Q: How can a nanobody grip a site where lysines and serines lie among hydrophobic side chains, so that charge, hydrogen bonding and packing all need accommodating? The target is a DUF493 domain-containing protein from Bacteroidota.

Its sequence is: MAPSKIPSSDNQEWWDDFKNLLEDQYDFPSLYLFKFIAPKEQMADLKEVFIGNDINVKASSKGKYQSVTSRILVDSSQEIIDIYQRAGSIEGVISL

The starting nanobody is: EVQLVESGGGLVQAGGSLRLSCVASGIISDDSILAWYRQPPGNERDWVATIVGDLIDYADSVKGRFTVSRDNAKNTLYLQMNSLEPEDTATYYCWDYRRKIWGQGTLVTVSS

Co-folded model of the target and the binder:
Amino acid sequence: MAPSKIPSSDNQEWWDDFKNLLEDQYDFPSLYLFKFIAPKEQMADLKEVFIGNDINVKASSKGKYQSVTSRILVDSSQEIIDIYQRAGSIEGVISL
Amino acid sequence: EVQLVESGGGLVQAGGSLRLSCVASGIISDDSILAWYRQPPGNERDWVATIVGDLIDYADSVKGRFTVSRDNAKNTLYLQMNSLEPEDTATYYCWDYRRKIWGQGTLVTVSS
């Protein structure tokens, strides 16, 4: 994923290109590393994207941002895309 | 237009240390989301570390060896690289997530 804002789910061409890239890079099932940064007030919503999976949250007591890391055994490229699209629907979320 | 300029790269023996700098021509602050990336020869650009406020994250391959810091008064981002390995050989770039700008890069070569 590019180091910037996650594109809107409506951008079908971009997501189709990303899906092709994932299928070229991975043989599924595969471990995929998700890393996101979000404003502190959005972290509850971001954590909900990862329910059922182990996560590591890094936060500071005075910072405006927190990060989430999760290494997930994914069954398909679509599972990766679904996670990115759910995370990207949360205002201020940045993929690393 | 804001520019980022990396410096501090060079040739170093394995086990050695280097400190990289990234100077911004515009203001950086605790709200800036800044990162170091590296591009090994013939490979894609890889994430190294990100800093925003006092939140710092590192790629697993550099944890414990690399340290990021920021001096807002000097508009400068630093990368202290210790215990360098030949696999750390790359062009190192700084990235500003909000402005979506890259620096020009600084080459680090680690010899065995």
């Amino acid at each position: 994923m590019a180091p910037s804002k996650i594109p809107s789910s409506d951008n079908q061409e971009w997501w189709d290109d990303f899906k092709n890239l994932l299928e070229d890079q991975y043989d599924f099932p595969s471990l995929y590393l998700f890393k996101f940064i979000a404003p502190k007030e959005q972290m509850a919503d971001l954590k909900e994207v990862f329910i059922g999976n182990d996560i590591n949250v890094k936060a500071s007591s005075k910072g405006k941002y927190q990060s989430v890391t999760s290494r997930i055994l994914v069954d398909s490229s679509q599972e990766i895309i679904d996670i990115y699209q759910r995370a990207g629907s949360i205002e201020g979320v940045i993929s690393l | 237009e804001v520019q980022l300029v990396e410096s501090g790269g060079g040739l170093v023996q394995a086990g050695g240390s280097l400190r990289l700098s990234c100077v911004a021509s515009g203001i950086i602050s605790d709200d800036s989301i800044l990162a170091w990336y590296r591009q090994p020869p013939g490979n894609e650009r890889d994430w190294v570390a990100t800093i925003v406020g006092d939140l710092i994250d590192y790629a697993d391959s550099v944890k414990g060896r690399f340290t990021v810091s920021r001096d807002n008064a000097k508009n400068t981002l630093y990368l202290q690289m210790n215990s360098l390995e030949p696999e750390d050989t790359a062009t190192y770039y700084c990235w500003d997530y909000r402005r979506k700008i890259w620096g020009q890069g600084t080459l680090v070569t680690v010899s065995s």

A: The starting binder lays its CDR2 loop against the target's strands and an adjoining loop, with CDR1, CDR3 and framework residues around it. All structures and binding effects here are computed predictions, not experimental findings. Each trial is compared with the parent sequence, the best design up to that point.

Q: What happens with the substitution Leu55 to Lys, in CDR2?

A: It is far inferior by the score. Leucine rests against the target's Lys58, Tyr65 and Gln66, whereas the variant cannot be placed reliably. A positive charge beside Lys58 is probably unwelcome.

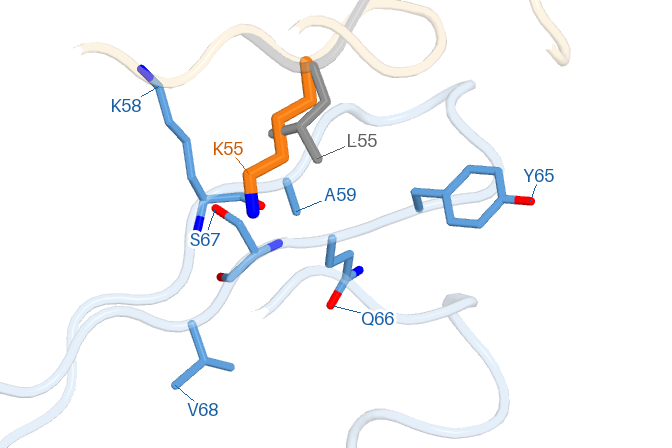
Leu55 to Lys is overlaid on the parent's pose near target Lys58, Tyr65 and Gln66, with the old side chain gray, the new one orange and target residues blue. These views use one predicted model apiece and draw its polar contacts as dashes; the text counts only contacts that most of the models share.

Q: And Tyr58 to Arg, in the same binder loop?

A: The score is about level, so the parent sequence stays. Either side chain only grazes the target's Lys35, which suggests little depends on it.

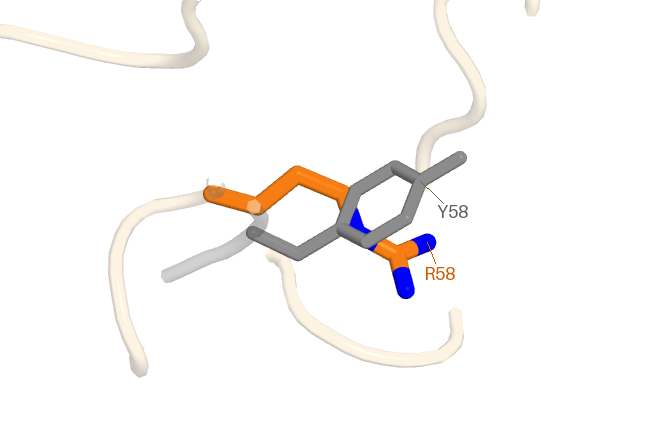
Tyr58 to Arg is shown, with no target residue close enough to draw.

Q: What about Ile56 to Phe, also in CDR2?

A: This one is inferior by the score. Ile56 hydrogen-bonds through its backbone to the target's Lys58, and the variant has no dependable pose. The larger ring may disturb the loop that presents this backbone.

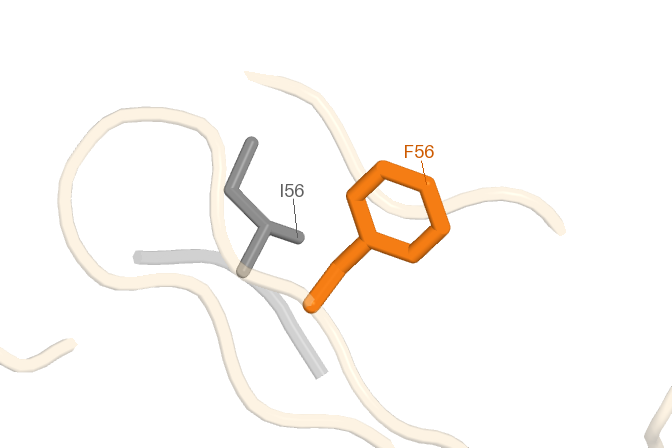
Ile56 to Phe appears without nearby target residues.

Q: How does Ser32 to Thr fare in CDR1?

A: It is superior by the score and enters the parent sequence. Neither residue holds a steady target contact, so the cause is unclear. Elsewhere, the binder's Asp54 shifts its hydrogen bonding from target Ser60 to Ser61, and its Leu55 gains packing against target Ala59.

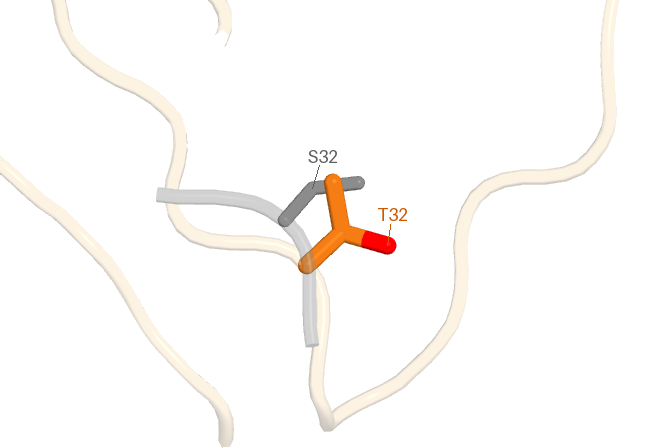
Ser32 to Thr is shown, with no target residue in drawing range.

Q: What does Asp54 to Gly do in CDR2?

A: The result is inferior by the score. Aspartate lies against the target's Ser60 and Ser61 and hydrogen-bonds to the latter, while glycine hardly reaches either. The backbone bond from binder Ile56 to target Lys58 also goes, perhaps because the loop loosens.

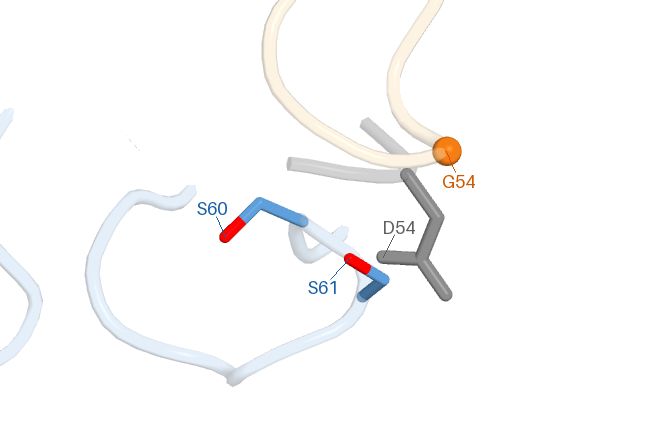
Asp54 to Gly is shown beside target Ser60 and Ser61.

Q: And next door, Gly53 to Gln?

A: By the score it is superior, and it is carried forward. Glycine has no steady contact, but glutamine hydrogen-bonds to the target's Ser60 and leans on Lys64 and Tyr65. Packing also shifts elsewhere, with binder Ile33 moving from target Tyr65 to Ile94, so the amide need not be the cause.

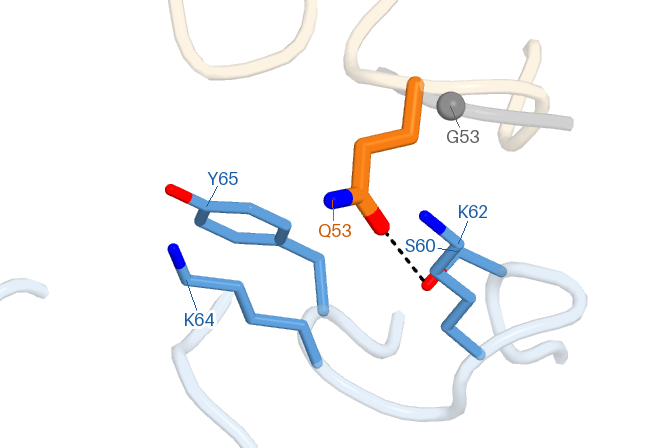
Gly53 to Gln is shown with target Ser60, Lys62, Lys64 and Tyr65.

Q: What comes of Asp54 to Glu?

A: It proves far inferior by the score. Glutamate keeps a hydrogen bond to the target's Ser61 but loses the bond to its backbone and the packing on both serines. Together with the glycine result, this suggests that aspartate's exact reach matters, beyond its charge.

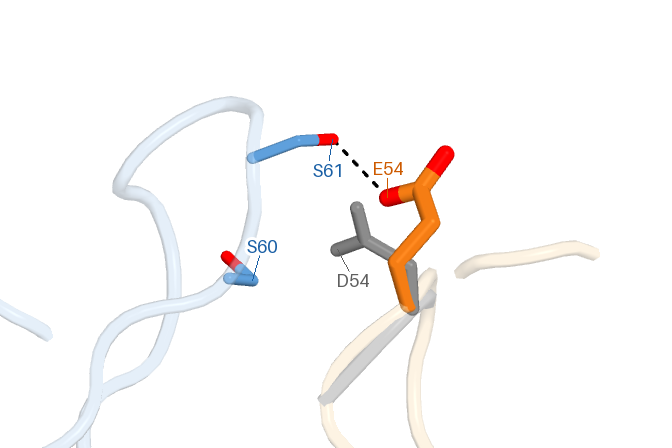
Asp54 to Glu appears next to target Ser60 and Ser61.

Q: Suppose Ser29 to Thr in CDR1, Asp57 to Glu in CDR2 and Arg98 to Asn in CDR3 come together?

A: The combination is superior by the score and becomes the parent sequence. Glu57 keeps aspartate's salt bridge to the target's Lys58, hydrogen bond to Ser67 and packing on Leu96, and its longer chain adds a salt bridge to Lys35. Binder position 29 has no steady contact either way, and position 98 gives up a faint touch on target Tyr65. The added bridge is a plausible reason, but no substitution is tested alone.

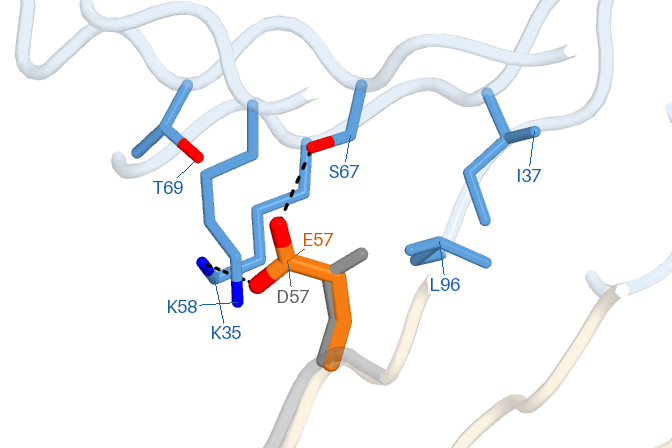
Asp57 to Glu is shown among target Lys35, Lys58, Ser67 and Leu96.

Q: What about Glu57 to Pro?

A: Proline is inferior by the score. It packs against the target's Ile37 and Leu96 but forfeits the salt bridges and the Ser67 hydrogen bond. Hydrophobic contact apparently cannot replace an acid between these lysines.

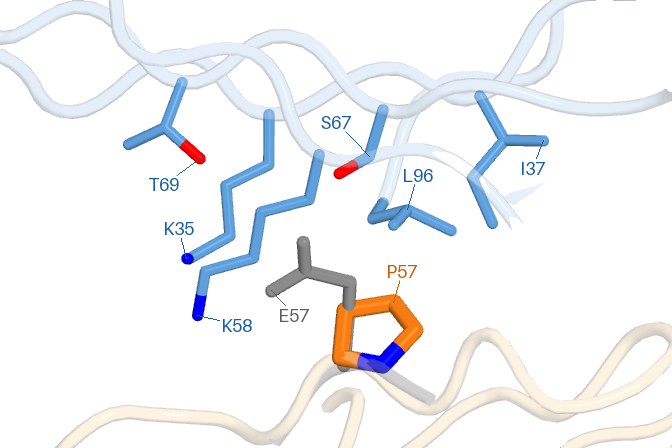
Glu57 to Pro is shown with target Lys35, Ile37, Lys58, Ser67 and Leu96.

Q: And Asp31 to Leu, in CDR1?

A: By the score, that is inferior. Aspartate forms a salt bridge with the target's Lys64 and a hydrogen bond with Tyr65. Leucine can make neither and only brushes them, which probably explains the drop.

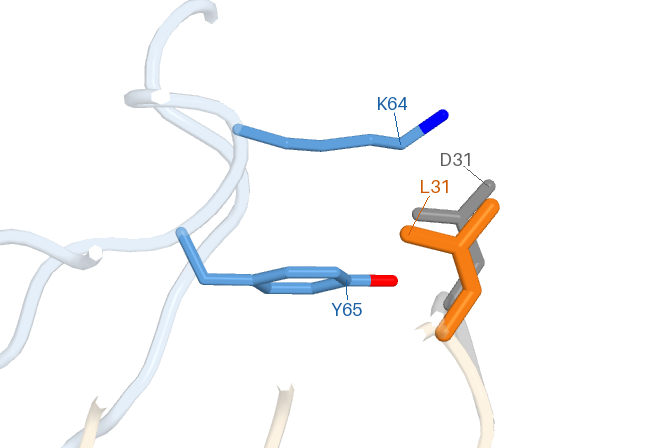
Asp31 to Leu appears beside target Lys64 and Tyr65.

Q: What if Thr50 to Leu and Leu55 to Gly in CDR2 accompany Trp95 to Tyr in CDR3?

A: That variant is far inferior by the score. Gly55 loses all of leucine's packing, which in the parent sequence spans the target's Ile37, Lys58, Ala59, Ser60, Tyr65 and Gln66. Leu50 retains target Ile37 but loses Leu96, and Tyr95 lacks tryptophan's contact with target Ser4. Emptying position 55 is a likely contributor, though the effects cannot be separated.

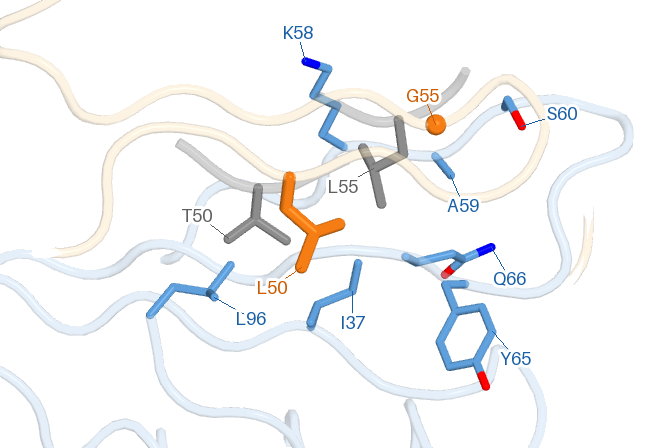
Leu55 to Gly and Thr50 to Leu are shown with target Ile37, Lys58, Tyr65, Gln66 and Leu96.

Q: How does Leu55 to Phe do?

A: It comes out far inferior by the score. Leucine's broad packing gives way to a complex too uncertain to interpret. Phenylalanine is hydrophobic too, so its size or flat shape may be the obstacle.

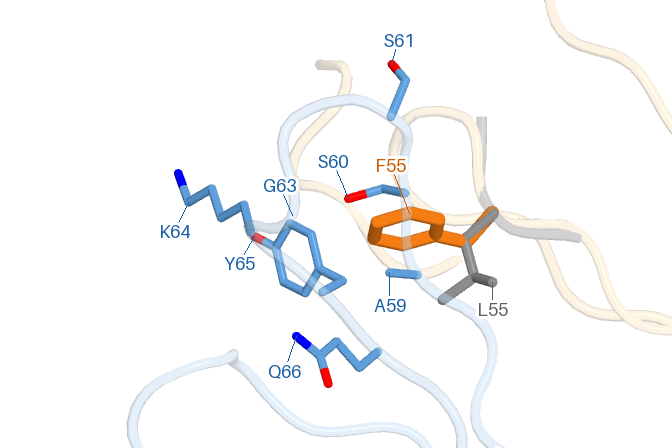
Leu55 to Phe is overlaid on the parent's pose near target Ala59, Ser60, Tyr65 and Gln66.

Q: And the binder's Tyr58 to Phe?

A: The score is essentially unchanged, and tyrosine stays. Both rings merely skim the target's Lys35, so the hydroxyl seems dispensable.

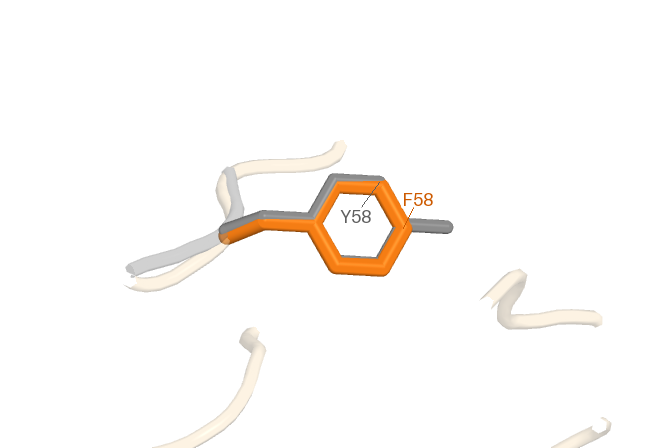
Tyr58 to Phe is shown, with no target residue near enough to include.

Q: What about Leu55 to Asn?

A: Asparagine is far inferior by the score. It hydrogen-bonds to the target's Ser67 and the backbone of Lys58, but leucine's packing is gone. Since the two are similar in size, this spot appears to need a nonpolar surface.

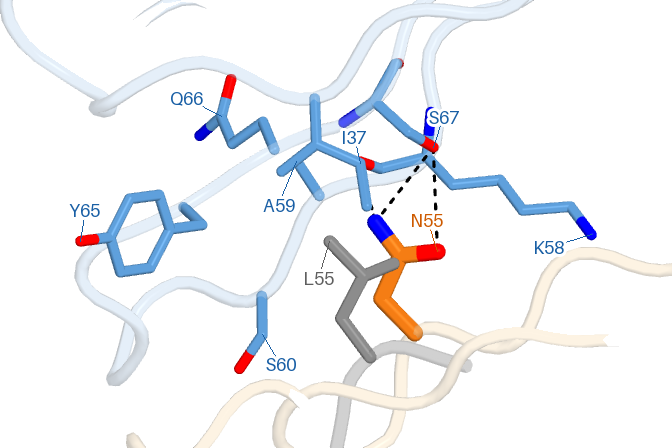
Leu55 to Asn is shown among target Ile37, Lys58, Tyr65 and Ser67.

Q: What follows from Gln53 to Ala?

A: The two are roughly tied by the score, so glutamine remains. Alanine gives up the hydrogen bond to the target's Ser60 and the packing on Lys64 and Tyr65 at no evident cost. The earlier gain may therefore come from replacing flexible glycine.

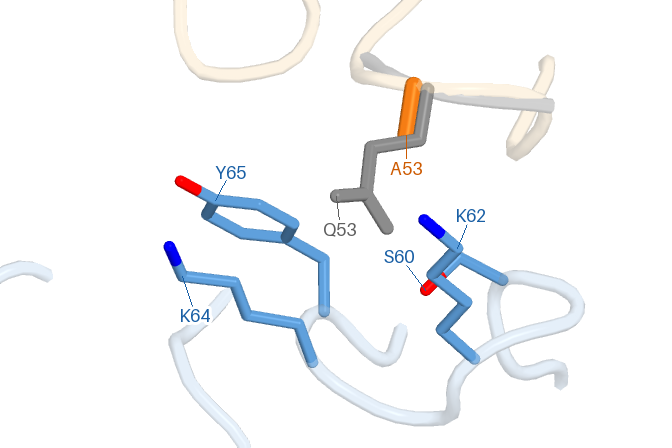
Gln53 to Ala appears with target Ser60, Lys62, Lys64 and Tyr65.

Q: And Asp31 to Asn, Tyr58 to Trp and Tyr97 to Arg, one in each CDR?

A: Together they are far inferior by the score. Asn31 touches the target's Lys64 but loses the salt bridge and the Tyr65 hydrogen bond. Trp58, like tyrosine, scarcely meets target Lys35. Arg97 keeps target Ile94, loses Leu96 and brings positive charge to a lysine-rich surface. The shift in charge may be responsible, but no single substitution can be blamed.

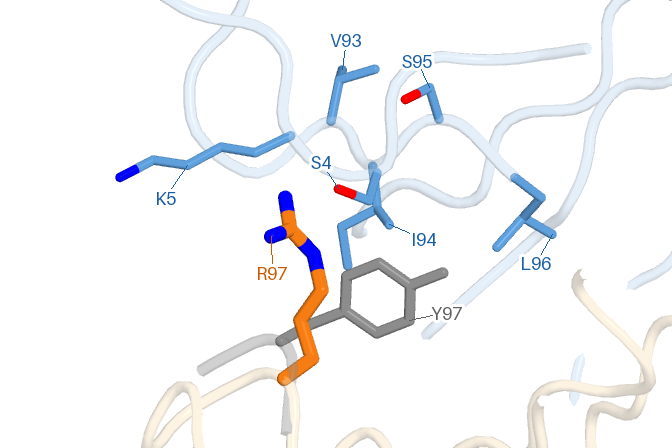
Tyr97 to Arg is shown near target Ser4, Lys5, Ile94 and Leu96.

Q: Which design is best overall?

A: It carries Ser29 to Thr, Ser32 to Thr, Gly53 to Gln, Asp57 to Glu and Arg98 to Asn. It is far superior to the start by the score, with a confidently predicted interface.

Its sequence is: EVQLVESGGGLVQAGGSLRLSCVASGIITDDTILAWYRQPPGNERDWVATIVQDLIEYADSVKGRFTVSRDNAKNTLYLQMNSLEPEDTATYYCWDYNRKIWGQGTLVTVSS

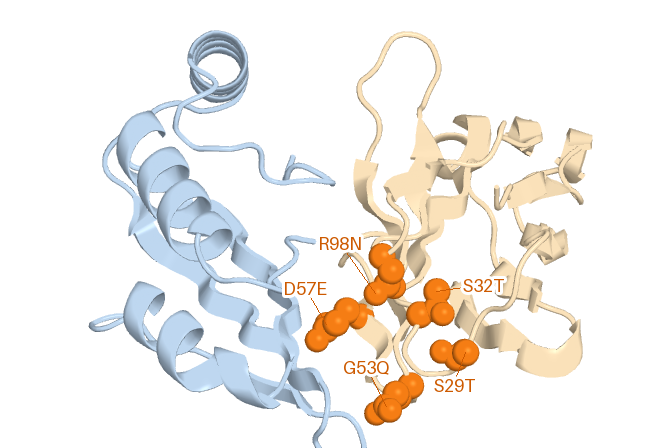
The whole final complex shows the target in pale blue and the binder in pale orange, with side chains that differ from the start as orange spheres.

Q: So what does this target want from a binder?

A: The predictions favor a hydrophobic anchor in CDR2 with acids around it. Binder Leu55 is that anchor, Glu57 bridges target Lys35 and Lys58, Asp54 fits the Ser60 and Ser61 loop, and Asp31 pairs with target Lys64. The binder's Trp47 on target Lys35 and Leu96, and its Asp60 on target Arg71, persist but are untested. Binder position 53 accepts glutamine or alanine, position 58 is tolerant, and threonine is preferred to serine at 32 for unclear reasons. The predictions disfavor a charged, polar or aromatic residue at 55, glycine or a longer acid at 54, phenylalanine at 56, and removing the acids at 31 and 57.